Designing a nanobody against ClpS

The target is the bacterial ATP-dependent Clp protease adapter protein ClpS.

Target sequence: MAVLLHNDDYTTMEFVIEVLIRFFKRTPEESVKIMLSVHERGSGVAGVYPAEIAETKVSQVMDYAKASGFPLRATTEPA

Starting nanobody, numbered sequentially rather than by an antibody scheme: QVQLQESGGGLVQAGGSLRLSCAASGSIRSSDAMTWYRQAPGKQREWVATMLSPTSIYYASSVEGRFTLSRDNAKNTVYLQMNSLKPEDTAVYYCNLFRRRRSYWGQGTQVTVSS

Computed backbone of the complex, before any changes:
Amino acid sequence: MAVLLHNDDYTTMEFVIEVLIRFFKRTPEESVKIMLSVHERGSGVAGVYPAEIAETKVSQVMDYAKASGFPLRATTEPA
Amino acid sequence: QVQLQESGGGLVQAGGSLRLSCAASGSIRSSDAMTWYRQAPGKQREWVATMLSPTSIYYASSVEGRFTLSRDNAKNTVYLQMNSLKPEDTAVYYCNLFRRRRSYWGQGTQVTVSS
Repeated sequence: MAVLLHNDDYTTMEFVIEVLIRFFKRTPEESVKIMLSVHERGSGVAGVYPAEIAETKVSQVMDYAKASGFPLRATTEPA
Repeated sequence: QVQLQESGGGLVQAGGSLRLSCAASGSIRSSDAMTWYRQAPGKQREWVATMLSPTSIYYASSVEGRFTLSRDNAKNTVYLQMNSLKPEDTAVYYCNLFRRRRSYWGQGTQVTVSS
């Protein structure tokens, strides 16, 4: 299962990078590249996991974004 | 439409320093991502560094500790200070401004580091 992050007009680029590092264990370099792709293409793959782990990642990201005041959306799709 | 002009490239001996400039034709906004890339002959373009804000600056591992990205908003200019240069840093360096799904590119400036 792929976990996708979706672009919106309010979530900052810095927050997306933080999410990628904290929850998806991406290096800073990977995180910048993924963040730019999300903003350019509308969405980007944060990581690929077994279905149960992917859903946990989505829940963690959504809860963290809400607590941080951002409308960032995360979803899963078959990889 | 934003136009970017790189400058400051040249020939330098290994261990030396150069400061690259990227001048924008208009104001650089707080929402803009300012990025340097480089491309050596026959190789794919390589990400070097990105500045999102004065406190959110990211570097490729190959240049971290040697290169410093900075910005002068009054001059609409971004700088790449390159210290402890190595022959491996030889490339054309490109400035990129990313704004709301659009990339703007400069024409590049050549950096050549001799051994």

All structures and outcomes here are computed, so each verdict reflects a predicted interface score and not a measured affinity.

Problem: What do R100P and R101I do together in the nanobody's CDR3?

Solution: Predicted affinity is about the same, so the starting design remains the baseline. R101 hydrogen-bonds to the backbone of target H39 and rests against target E40, whereas I101 lies against target D9. Position 100, previously without a steady partner, gains backbone hydrogen bonds with target N7 and H39. Other contacts shift too, and the gains and losses may simply cancel.

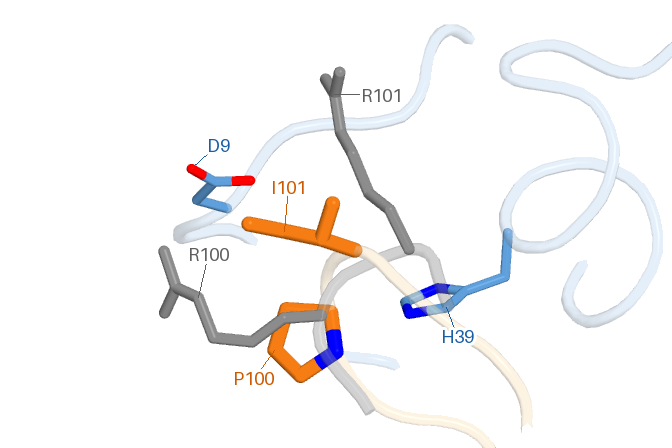
R100P and R101I near target D9 and H39, with the old binder laid onto the new pose, old side chains gray, new ones orange and target residues blue. Throughout, dashed lines are the polar contacts of just the one model drawn; the discussion ignores those that don't recur across predictions.

Problem: How does S56T in CDR2 fare?

Solution: The variant is level by the score and is not kept. Serine sits against target E14, while threonine only grazes it. Binder A33 and Y58 pick up target M13 and P28, respectively, but binder F98 loses target L36, apparently an even trade.

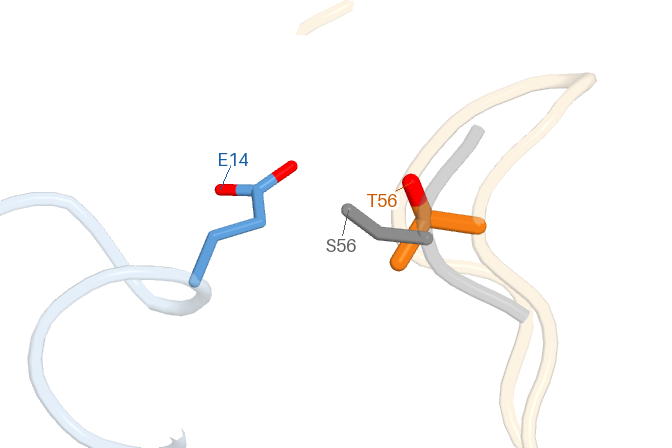
S56T beside target E14.

Problem: What follows from F98V in CDR3?

Solution: This variant is expected to be a stronger binder and becomes the baseline. Phenylalanine touches target M13, L36, H39 and E40; valine keeps M13 and H39, and the binder's framework W47 gains target K33. A smaller side chain may let the nanobody settle more comfortably against these helical residues, though the contacts alone do not establish that.

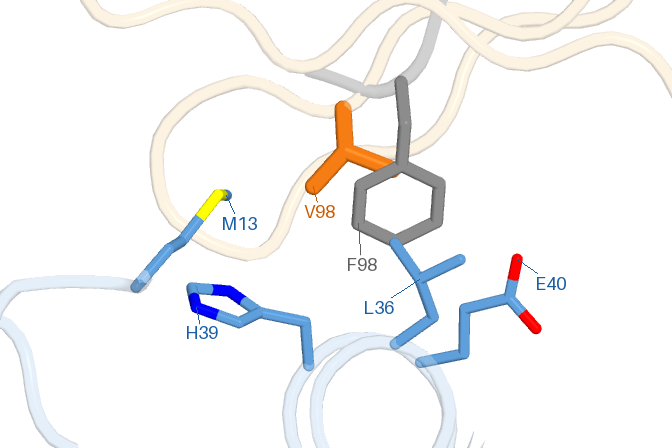
F98V with target M13, L36, H39 and E40.

Problem: What is the effect of Y58K in CDR2?

Solution: Predicted affinity is lower, and tyrosine stays. Its ring spans target I17, P28 and V32, of which lysine retains only V32. Binder W47 also loses target K33, and new contacts elsewhere do not compensate. A broad aromatic ring probably suits this nonpolar patch better than a flexible, charged chain.

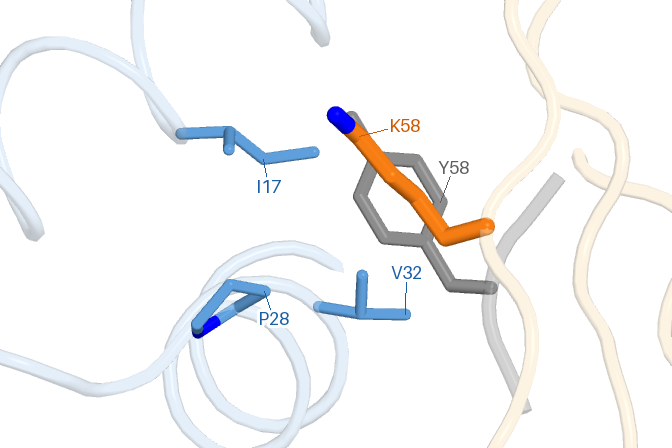
Y58K with target I17, P28 and V32.

Problem: What happens with L52H, also in CDR2?

Solution: The result is a large predicted loss, so the baseline stands. Leucine nestles against target M13, E14 and M35, but with histidine the nanobody cannot be placed reliably. A rigid, polar ring is plausibly a poor match for the greasy methionines.

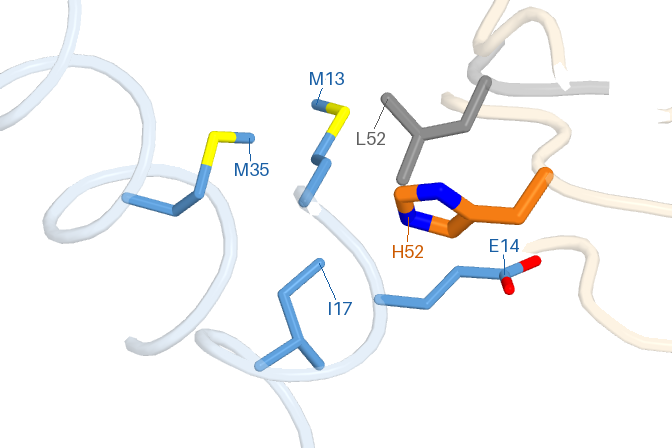
L52H among target M13, E14, I17 and M35.

Problem: How do Y59V in CDR2 and R101S in CDR3 perform as a pair?

Solution: They are expected to enhance affinity, and both join F98V in the baseline. Y59 only brushes target E29, and valine has no steady partner. R101, which in the F98V design forms a salt bridge with target D9, gives way to a serine that skims target N7, H39 and E40. These contacts do not explain the gain, and neither substitution can be credited alone.

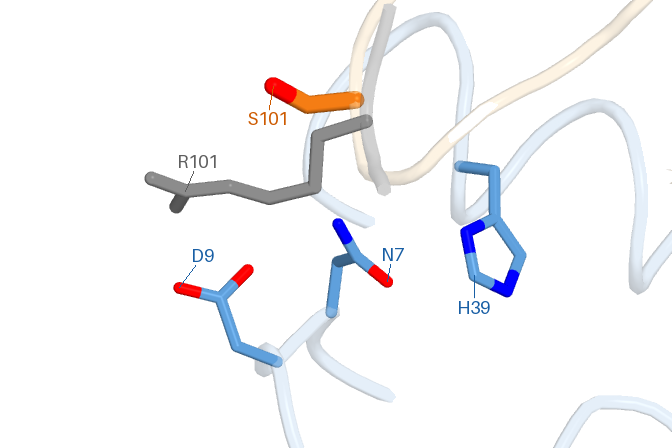
R101S near target N7, D9 and H39.

Problem: What comes of combining T35D in CDR1 with Y58K?

Solution: The variant is far inferior by the score and is dropped. In the baseline, T35 lightly touches target L36 and Y58 covers target I17, P28 and V32; the variant has no dependable binding geometry. Y58K was already unfavorable alone, and a charge near the target's leucine may add to the cost.

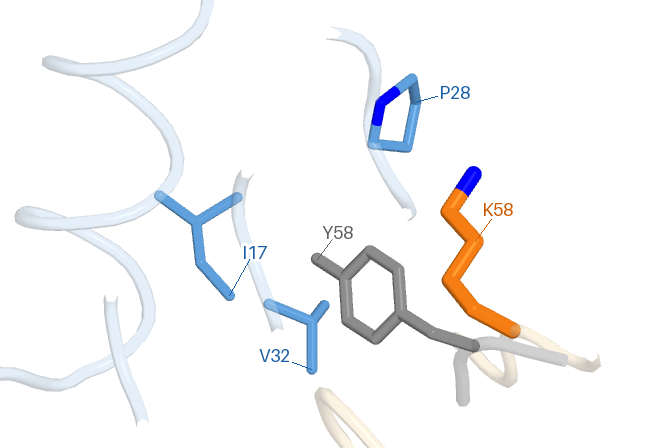
Y58K with target I17, P28 and V32, the variant laid onto the earlier design's pose.

Problem: Back in CDR3, what does V98Q do?

Solution: Predicted affinity is higher, and glutamine is carried forward. In the current baseline, valine contacts target M13, L36 and H39. Glutamine keeps M13 and H39 and exchanges L36 for E40. Its longer chain and neutral amide may suit a spot where nonpolar surface meets polar residues, although no specific hydrogen bond is evident.

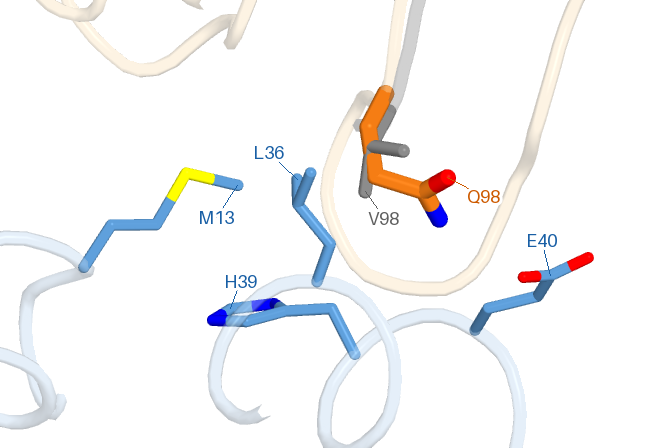
V98Q with target M13, L36, H39 and E40.

Problem: How does the design respond to T35Y with L52H?

Solution: It is expected to be a much weaker binder, and neither substitution is kept. The nanobody docks differently: position 35 moves from the edge of target L36 to R73, and position 52 leaves target M13 and E14 for K66 and P71. The new contacts probably reflect loss of the original fit, which L52H alone also disrupted.

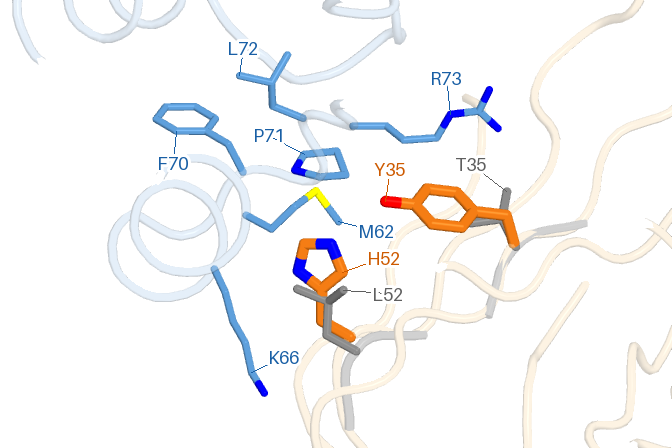
T35Y and L52H with target M62, K66, F70, P71, L72 and R73, the old binder laid onto the new pose.

Problem: What does A33L in CDR1 change?

Solution: Predicted affinity falls sharply, so alanine stays. Its methyl group sits against target M13, while the leucine variant yields no trustworthy complex. Leucine is chemically compatible with methionine, so lack of room is the likelier obstacle.

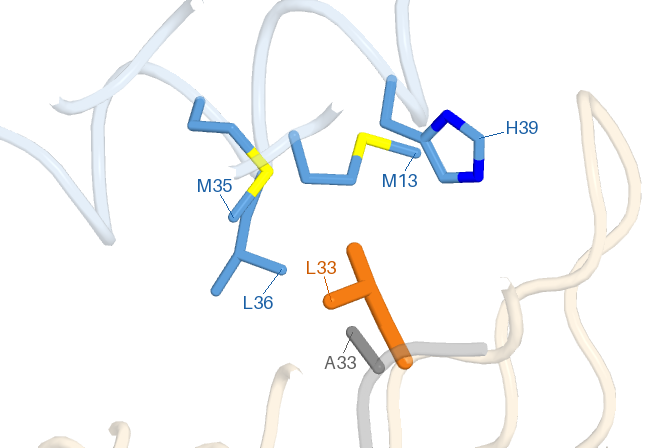
A33L among target M13, M35, L36 and H39.

Problem: What about S31N, nearby in CDR1?

Solution: The score is essentially unchanged, and the baseline keeps serine. Both side chains make only glancing contact with target M13, which suggests a peripheral position. Binder Q98 loses its contact with that methionine at no clear cost.

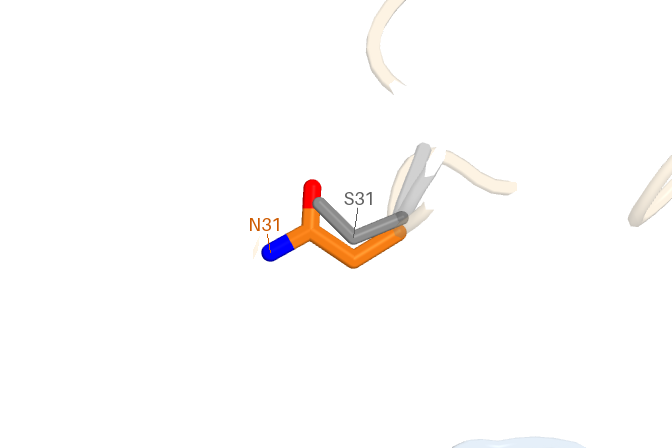
S31N, with no target residue close enough to be drawn.

Problem: Where do A33F and Y58R together lead?

Solution: They bring a large predicted loss and are discarded. The nanobody adopts another orientation, with position 33 on target L36 instead of M13. R58 has no stable contact to replace tyrosine's hold on target I17, P28 and V32. Crowding at 33 and loss of the ring at 58 could both contribute.

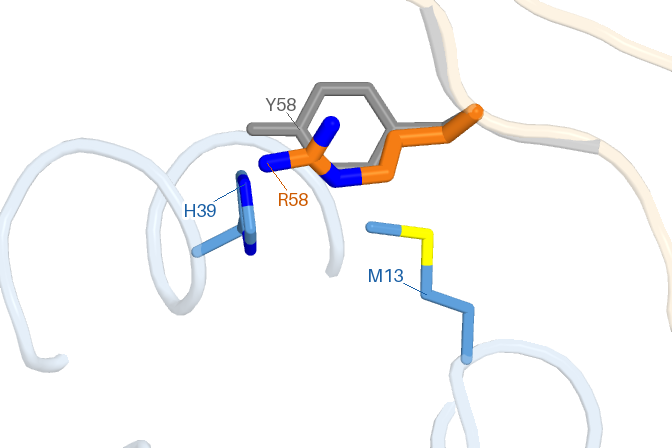
Y58R with target M13 and H39, the old binder laid onto the new pose.

Problem: How does T35W fare alongside L52K?

Solution: This pair is expected to reduce affinity greatly, leaving the baseline as it is. T35 grazes target L36 and L52 lies on target M13 and E14, but the variant finds no convincing placement. Lysine might seem a partner for E14, yet it also brings charge beside methionine, and tryptophan adds considerable bulk. Their effects cannot be separated here.

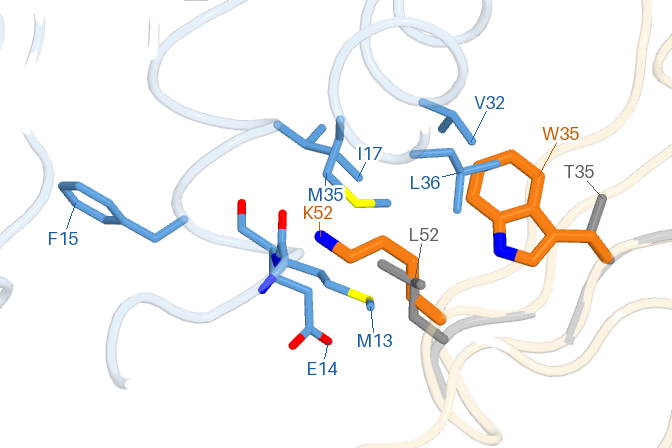
T35W and L52K with target M13, E14, F15, I17, V32, M35 and L36, the variant laid onto the earlier design's pose.

Problem: What does L52N do on its own?

Solution: The variant is far inferior by the score, and leucine remains. Its contacts with target M13 and E14 give way to an uncertain complex. Asparagine is roughly leucine's size but polar, which suggests that hydrophobic character matters here, as the histidine and lysine variants also imply.

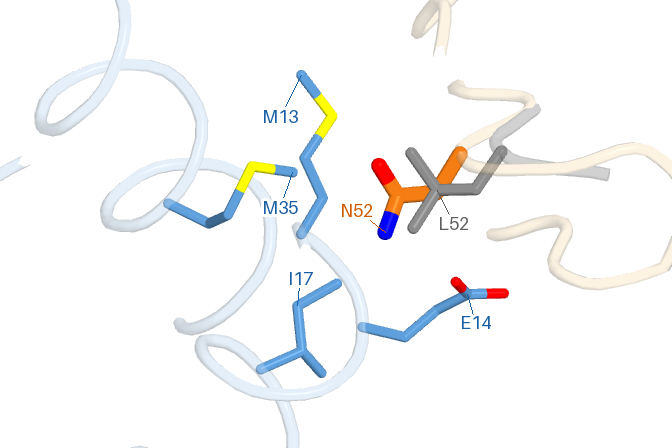
L52N with target M13, E14, I17 and M35, the variant laid onto the earlier design's pose.

Problem: How does A33I compare with the baseline?

Solution: Predicted affinity is much lower, and the substitution is rejected. Alanine fits against target M13, whereas isoleucine leaves the binding mode unresolved. Together with the leucine and phenylalanine variants, this points to a space too tight for a large side chain.

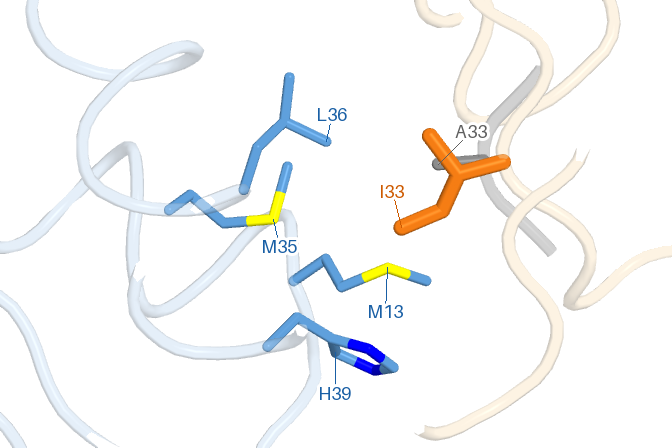
A33I among target M13, M35, L36 and H39.

Problem: What is the effect of Q98R in CDR3?

Solution: A much weaker binder is expected, so glutamine is retained. Arginine still touches target M13 and H39 but loses E40, despite their opposite charges. Valine also lacked that contact, so its loss is unlikely to be the whole explanation. Arginine's length or charge may be hard to accommodate.

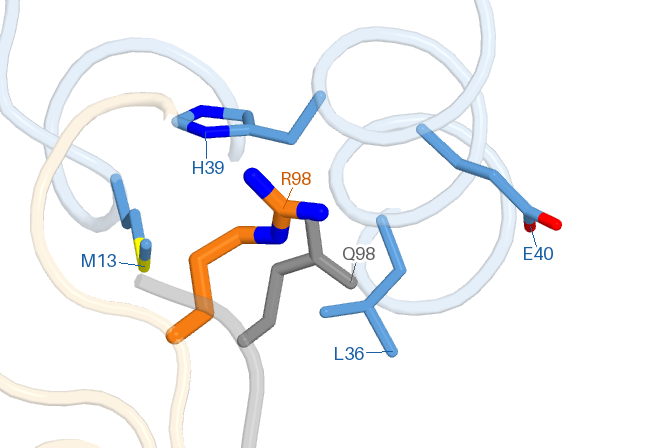
Q98R with target M13, L36, H39 and E40.

Problem: What happens with Y58S in CDR2?

Solution: The predicted loss is large, and tyrosine stays. Without the ring across target I17, P28 and V32, no reliable arrangement emerges. Serine is presumably too short and polar to cover that patch.

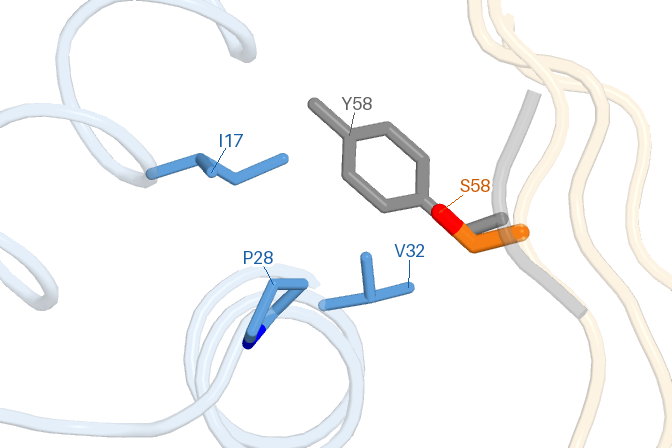
Y58S with target I17, P28 and V32.

The best design overall carries Y59V, F98Q and R101S. It is far superior to the start by the score, and its interface is predicted with confidence.

Final sequence: QVQLQESGGGLVQAGGSLRLSCAASGSIRSSDAMTWYRQAPGKQREWVATMLSPTSIYVASSVEGRFTLSRDNAKNTVYLQMNSLKPEDTAVYYCNLQRRSRSYWGQGTQVTVSS

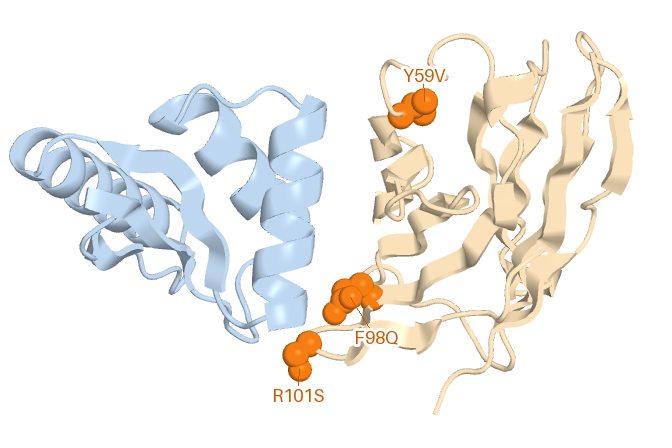
The final complex, with the target pale blue, the binder pale orange and side chains that differ from the start as orange spheres.

Against ClpS, the predictions favor a close nonpolar fit around target M13 and V32. On the binder, that means a small alanine at 33 and a hydrophobic leucine at 52 against M13, plus an aromatic tyrosine at 58 across target I17, P28 and V32. Binder W47 and T50 also meet V32, and binder S61 makes a backbone hydrogen bond with target E29, though none of these three was varied.

In CDR3, the favored residue among those tried at 98 is neutral glutamine, which reaches target M13, H39 and E40. Binder R100 ends up with a salt bridge to target D9 and a backbone hydrogen bond with target H39, while binder V59 and S101 are supported only as a pair. The predictions argue against bulk at 33, polar or charged residues at 52, removing the ring at 58 and arginine at 98. Keeping binder T35 is prudent, although its replacements were only tested alongside other suspect substitutions.